Student: Near the start of a helix in the bacterial peroxide-responsive repressor PerR, an isoleucine stands out among polar neighbors. How does a 63-residue minibinder fit the surface around it?

The target is: MTSRRNTIQKDLVRNTVYEMRRHVTANEVYEFIKEAYPRIGKGTVYRNLDILVEEGALKKVEVPDGPNRFDFTLKNHYHVRCIKCGEVFDVDMDQIPDLLERIHNTHGIEFVDYDISFKGICPKCREKVKEEQHG

The starting binder is: GEEELSPEQLAQIKAMIRELAERIGGKDPKAARLIRIIIEAAEKRNTPEAFREAYEIMKEIMQ

Computed backbone of the complex, before any changes:
């Protein structure tokens, strides 16, 4: 019988995601904690992140071309990734009605939900492009 | 654990955690951030088991 030990470790992982204030990968959370707590296990961090998502305490942000990220904010919203630096930002918009019904080639799949991952250029990277064009 | 702590034992554990936190936090700002998170978590749960767990993690941070 496996006990539910280290509930403080679960809270540590959860609140670390909060303190980082951005959409972070599991490895980024692990590296942040390991810096001051070298004995923390990588598996412990990864398992607790999964448990926290399963319990609804964190949201997993699926990124099509990279590792999944974790978000302390539980409100339904979408995300945009800067194509220059990779930074991920929140996009607060209403769901698009009837989006799933617009799929014509279904392959017989019953579509039940969707997520939207936008691509863009963040203000910092956009400023660098302007500087290079004027330089 | 299932061991029952007296109010005096619980207060002693809290005092030990506070003393350890000050010692660690004065030497390493990165550790101070994690320790703050750990203490707040234990205080929110407010159980003897949570404080004991917090203390053990803080000891591992010192090592």
């Amino acid at each position: 019988m496996t006990s539910r030990r280290n509930t403080i470790q679960k809270d540590l992982v959860r609140n670390t995601v909060y303190e980082m204030r951005r959409h972070v990968t599991a490895n980024e959370v692990y590296e942040f904690i390991k810096e001051a707590y070298p004995r923390i296990g990588k598996g412990t961090v990864y398992r607790n992140l999964d448990i926290l998502v399963e319990e609804g305490a964190l949201k997993k942000v699926e990124v099509p071309d990279g590792p999944n990220r974790f978000d302390f904010t539980l409100k339904n919203h979408y995300h945009v990734r800067c194509i220059k630096c990779g930074e991920v930002f929140d996009v607060d918009m209403d769901q698009i009605p009837d989006l799933l019904e617009r799929i014509h080639n279904t392959h017989g799949i019953e579509f039940v939900d969707y997520d939207i991952s936008f691509k863009g250029i963040c203000p910092k990277c956009r400023e660098k492009v302007k500087e290079e064009q004027h330089g | 654990g299932e061991e029952e702590l007296s109010p005096e034992q619980l207060a002693q554990i809290k005092a030990m955690i506070r003393e350890l936190a000050e010692r660690i936090g004065g030497k390493d700002p990165k550790a101070a951030r994690l320790i703050r998170i750990i203490i707040e978590a234990a205080e929110k749960r407010n159980t003897p088991e949570a404080f004991r767990e917090a203390y053990e993690i803080m000891k591992e941070i010192m090592q």

Tutor: Every structure and outcome here is a prediction from modeled complexes, not a measurement. That isoleucine, target I8, meets binder helices 2 and 3. Target L12, F32, I33, A36 and Y37 extend the nonpolar surface, bordered by acidic D11, E19 and E35. Every swap is in the binder, and each round is compared with the parent, the best design so far.

Student: In helix 2, K30 forms a salt bridge with target E35, and A41 touches target D11. Should K30R with A41I be considered a downgrade?

Tutor: Yes, a predicted downgrade. The variant has no reliable placement on the target, so contacts cannot explain why.

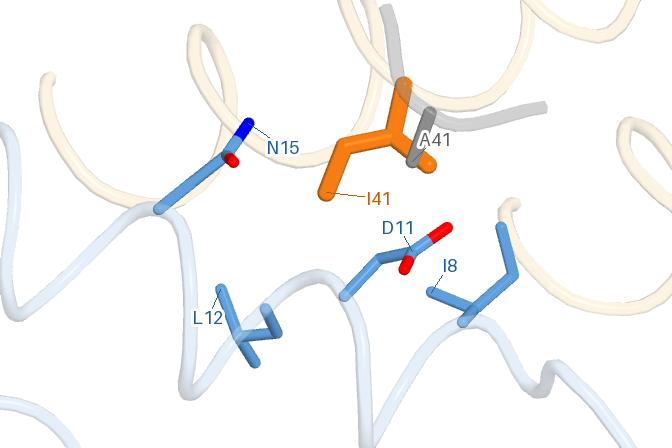
A41I is shown near target I8, D11, L12 and N15, with the old side chain gray, the new one orange and target residues blue. Each close-up shows one of several predicted models, with close polar atoms joined by dashes; the description keeps to bonds found in a majority of the models.

Student: I37 lies against target L12, N15 and E19, while E53, in helix 3, hydrogen-bonds to the backbone of target I8 and Q9. What is your verdict on I37L, A41I and E53Q: help, hindrance or neither?

Tutor: Neither, really, in the prediction, so the parent stays. I41 reaches target I8 and L12, but L37 leaves target E19 and Q53 loses the bond to target Q9. Gains and losses may cancel.

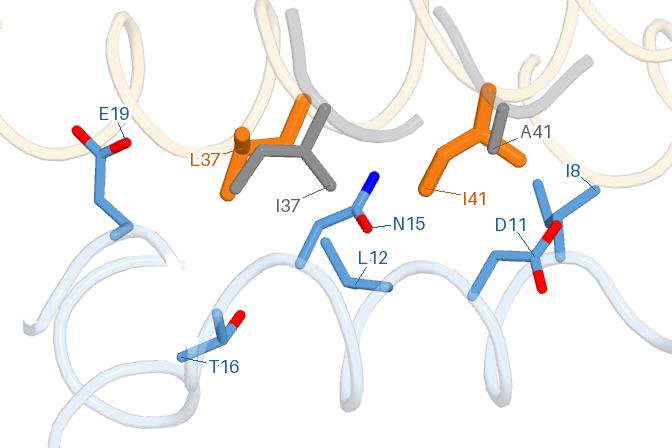
I37L and A41I are shown with target I8, D11, L12 and E19.

Student: K30 pairs with target E35, while A31 and A42 only graze target A36 and I8, respectively. Up, down or flat: how do K30A, A31V and A42L affect binding?

Tutor: Down, as modeled. V31 and L42 make fuller contact, but A30 cannot form the salt bridge, a loss that may outweigh the added packing.

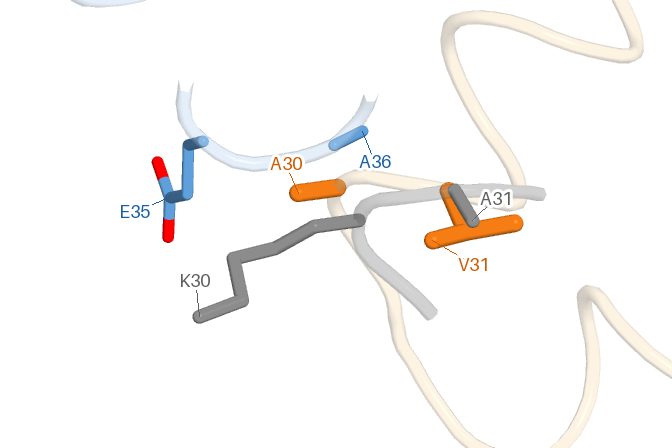
K30A and A31V are shown with target E35 and A36.

Student: How would K30R and E53Q, at those contacts with target E35 and the I8 backbone, change the interaction?

Tutor: They are predicted to strengthen it, and this becomes the parent. R30 keeps the salt bridge and bonds to the backbone of target F32. Q53 bonds to target T7 and the backbone of T7 and I8, plausibly because its amide both donates and accepts hydrogen bonds. Each swap appears earlier alongside A41I without a gain, which casts suspicion on that isoleucine.

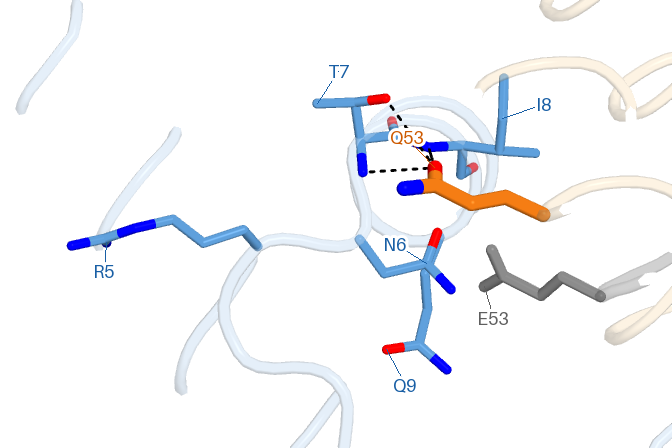
E53Q is shown with target N6, T7, I8 and Q9.

Student: R30 and Q53 hold those bonds, and R36 pairs with target E19. Is R30Y with R36H and Q53H a downgrade?

Tutor: Yes, a large predicted downgrade. No dependable arrangement emerges, so blaming the loss of those polar links is only a guess.

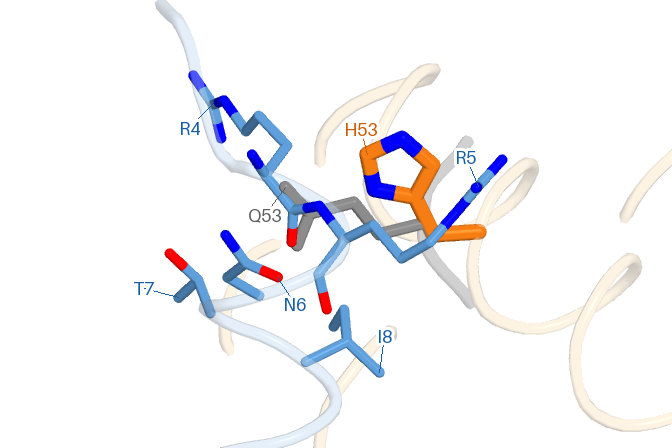
Q53H is shown with target R5, N6, T7 and I8.

Student: G25, in a loop, has no lasting target contact, A31 grazes target A36, and L34 rests on target L12, F32 and I33. Do G25K, A31K and L34I help, hinder or neither?

Tutor: They help, by prediction, and all carry forward in the new parent. I34 keeps those contacts and adds target A36, which K31 also meets, although R30 loses its hold on target F32 and A36. K25 stays uninvolved. Isoleucine's branching may fit this nonpolar patch better, but no swap is isolated.

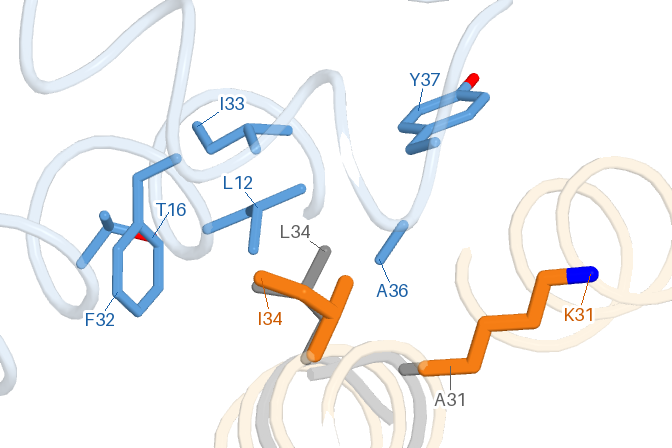
L34I and A31K are shown with target L12, F32, I33 and A36.

Student: I37 touches target L12, N15 and E19, A41 meets target D11, and I61, in helix 3, meets target Y37. Up, down or flat for I37L, A41I and I61V?

Tutor: Far down, as computed. L37 leaves target E19, V61 adds target A36, and I41 again reaches target I8 and L12. Meanwhile binder A50 loses target I8, and Q53 loses its bond to the target T7 backbone. Bulk at 41 may disturb that neighboring fit.

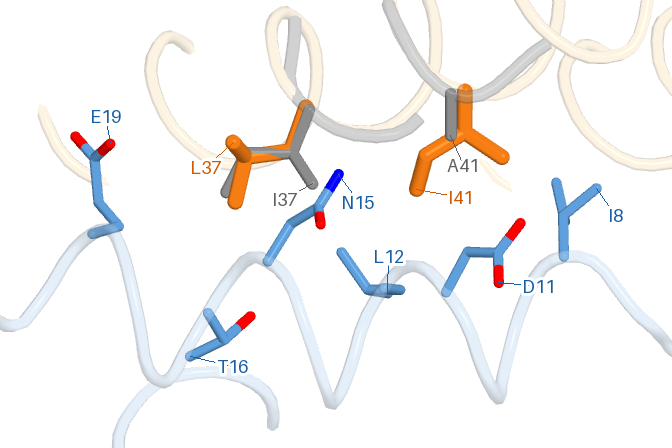
I37L and A41I are shown with target I8, D11, L12 and N15.

Student: R36 pairs with target E19, and Q53 bonds to target T7 and I8. How would R36H and Q53N change the interaction?

Tutor: They are expected to weaken it. H36 disengages, though binder R33 picks up target E19. N53 bonds to the backbone of target R5 instead. Asparagine, one carbon shorter, probably cannot reproduce glutamine's geometry.

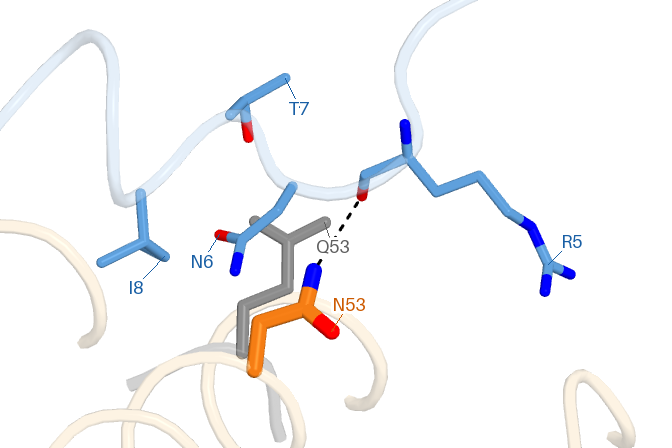
Q53N is shown with target R5, N6, T7 and I8.

Student: R45, in helix 2, touches target T7 and pairs with D11, though near the target's positive R14. Is R45Y a downgrade when Q53E also replaces the amide bonded to target T7 and I8?

Tutor: Yes, a steep one in the prediction. Y45 hydrogen-bonds to target D11 but offers no charge, and E53 touches target I8 without hydrogen bonds. Glutamate cannot donate as glutamine does, so both swaps may cost something.

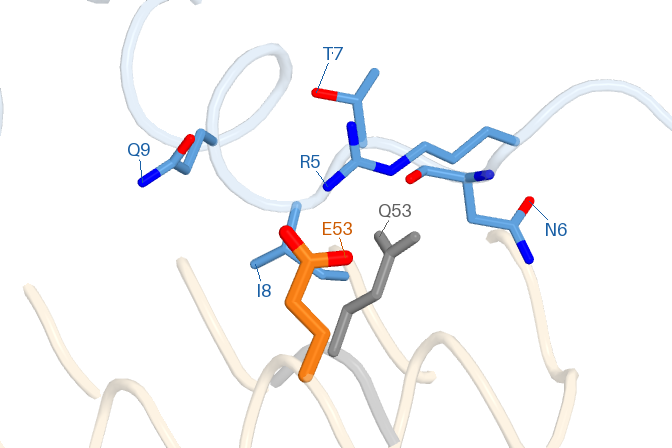
Q53E is shown with target N6, T7, I8 and Q9.

Student: I34 nestles among target L12, F32, I33 and A36, and I61 leans on target Y37. Your verdict on I34A with I61F?

Tutor: A major predicted hindrance. A34 hardly reaches target L12 and A36. F61 meets target A36 and Y37, but binder E60 loses its hydrogen bond to that tyrosine. Stripping side-chain volume from the nonpolar center is the likeliest cause.

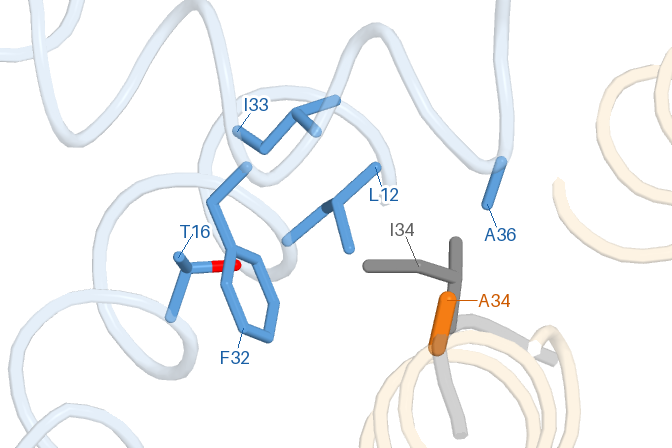
I34A is shown with target L12, F32, I33 and A36.

Student: I38, in helix 2, covers target I8 and L12, and R45 pairs with target D11. Up, down or flat for I38M with R45W?

Tutor: Sharply down, as modeled. M38 only skims target L12, W45 trades the salt bridge for a hydrogen bond, and Q53 loses its bonds to target T7 and I8. Flexible methionine and bulky tryptophan may unsettle this whole end.

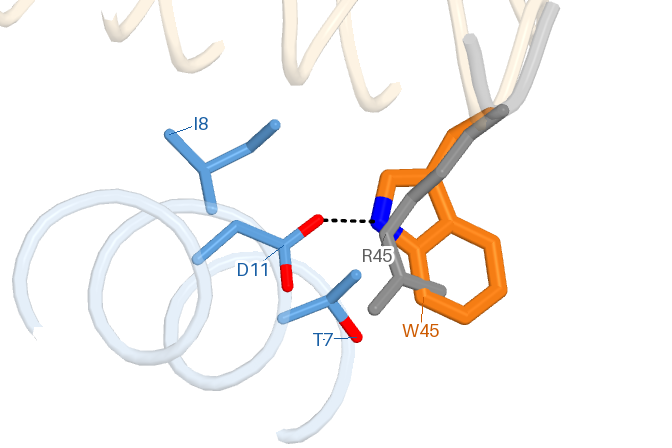
R45W is shown with target T7, I8 and D11.

Student: In helix 3, I57 spans target I8, Q9 and Y37, and I61 also touches Y37. How would I57S and I61L change things?

Tutor: They would greatly weaken predicted binding. Both new residues touch only target Y37, and binder I34 and I38 lose some packing too. Small, polar serine probably leaves a gap beside target I8.

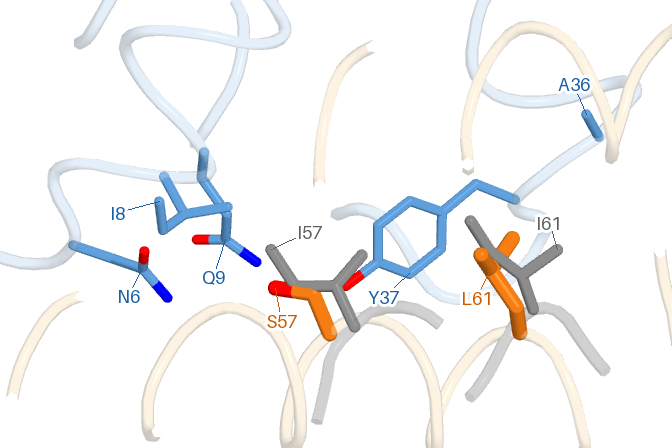
I57S and I61L are shown with target I8, Q9 and Y37.

Student: R30 pairs with target E35, A42 grazes target I8, and Q53 bonds to target T7 and I8. Are R30N, A42V and Q53N a downgrade?

Tutor: Yes, a computed downgrade. V42 meets target I8 more fully, but N30 offers target E35 only a hydrogen bond, and N53 makes none. Again, extra bulk at 42 seems not to repay lost polar contacts.

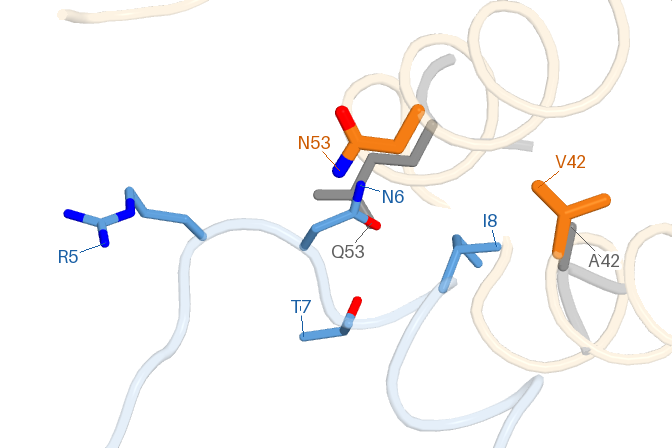
Q53N and A42V are shown with target N6, T7 and I8.

Student: I38 covers target I8 and L12, R45 pairs with target D11, and Q53 holds target T7 and I8. Help, hindrance or neither for I38F, R45H and Q53M?

Tutor: A severe hindrance, by prediction, with no trustworthy binding position. Methionine lacks glutamine's amide and phenylalanine might crowd the interface, but there are no contacts to confirm either idea.

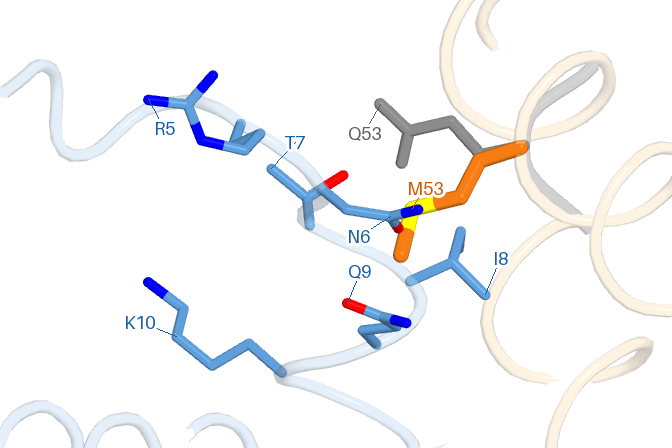
Q53M, with the variant laid onto the earlier design's pose, is shown near target N6, T7, I8 and Q9.

Student: R36 and R45 pair with target E19 and D11, respectively, and I37 lies on target L12, N15 and E19. Up, down or flat for R36Y, I37S and R45H?

Tutor: Down, in the prediction. Y36 makes no stable contact, S37 bonds to target N15 but abandons L12, and H45 hydrogen-bonds to target D11. These bonds apparently cannot replace the charge pairing and nonpolar cover.

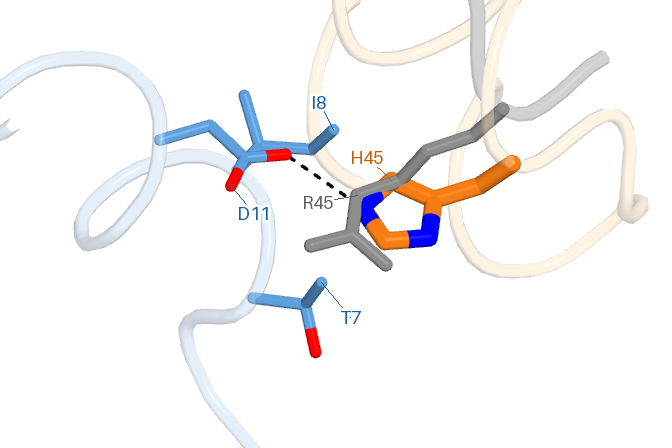
R45H is shown with target T7, I8 and D11.

Student: I34 meets target L12, F32, I33 and A36, R45 pairs with target D11, and I57 spans target I8, Q9 and Y37. How would I34L, R45Y and I57V change the interaction?

Tutor: They are predicted to weaken it. L34 loses target F32 and I33, V57 loses target I8, and Y45 hydrogen-bonds to target D11, whose salt bridge passes to binder K44. Even conservative swaps seem to loosen the packing, though their separate costs are unknown.

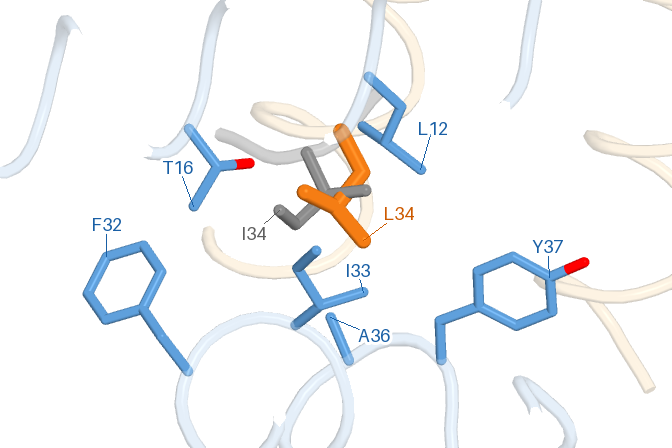
I34L is shown with target L12, F32, I33 and A36.

Student: In helix 3, A50 touches target I8 and A54 grazes it, while R45 in helix 2 pairs with target D11. Are R45N, A50Y and A54F a downgrade?

Tutor: Yes, a large one, as modeled. Both rings reach target I8, and Y50 bonds to target D11. But N45 loses the salt bridge, and Q53 loses its bond to the target T7 backbone. The rings may wedge the surfaces apart.

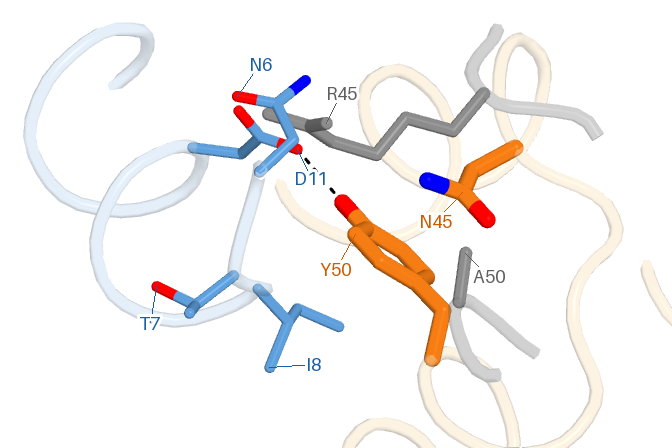
A50Y and R45N are shown with target N6, T7, I8 and D11.

Student: In helix 2, R33 rests on target F32, and I37 on target L12, N15 and E19. Your verdict on R33T with I37L?

Tutor: A predicted help, giving a new parent. T33 touches target E19 and F32. L37 adds target T16 and bonds through its own backbone to target N15, while R30 regains the backbone of target F32. Earlier rounds combine I37L with A41I and show no gain, so leucine's value may depend on a small residue at 41 or on T33.

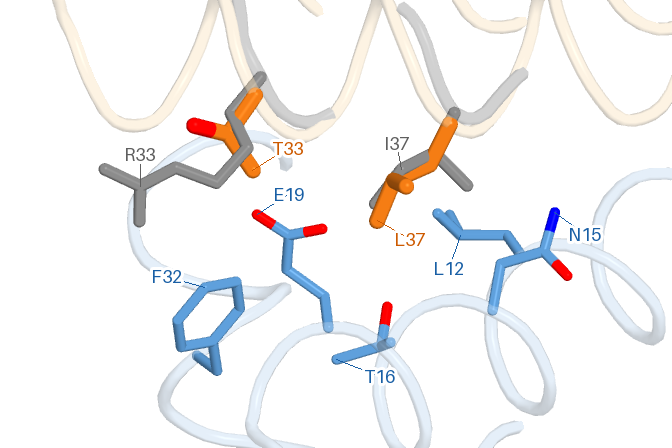
I37L and R33T are shown with target L12, N15, T16, E19 and F32.

Student: K31 touches target A36, and I61 now touches target A36 and Y37. Up, down or flat for K31F with I61E?

Tutor: Far down, as computed. F31 still meets target A36, but E61 makes only glancing contact, and R30 and L37 lose their bonds to target F32 and N15. A carboxylate probably suits this nonpolar edge poorly.

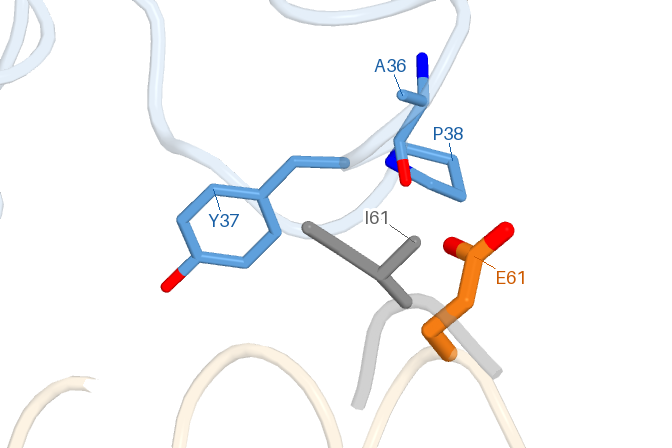
I61E is shown with target A36, Y37 and P38.

Student: Which design comes out best overall?

Tutor: The one carrying G25K, K30R, A31K, R33T, L34I, I37L and E53Q. It is predicted to bind far better than the start, with a confidently modeled interface.

Its sequence is: GEEELSPEQLAQIKAMIRELAERIKGKDPRKATIIRLIIEAAEKRNTPEAFRQAYEIMKEIMQ

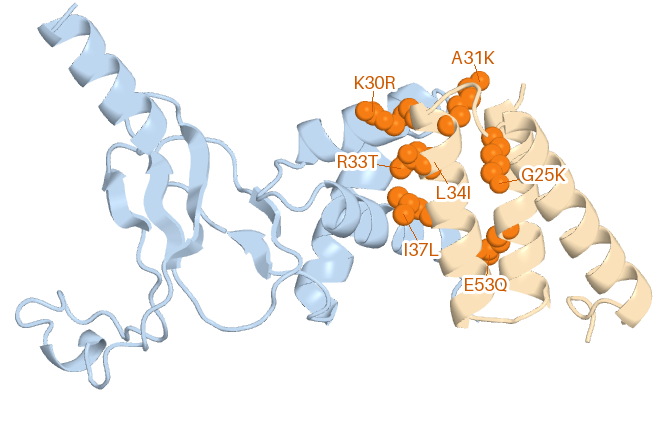
The final complex shows the target in pale blue and the binder in pale orange, with side chains that differ from the start as orange spheres.

Student: What does this target want from a binder?

Tutor: The predictions favor a branched aliphatic center: binder I34, L37 and I38 around target L12, with I57 and I61 against target Y37 and I57 also reaching target I8. Around it, they favor arginines at binder 30, 36 and 45, facing target E35, E19 and D11, and glutamine at 53 for hydrogen bonds to target T7 and I8. Binder K31 and T33 add contact along the rim.

Since the swaps come in groups, individual blame remains an inference. Still, the predictions favor keeping binder 41, 42, 50 and 54 small. They go against shrinking 34 or 57, putting serine at 37 or glutamate at 61, and giving up the arginines' charges or the reach and amide of Q53.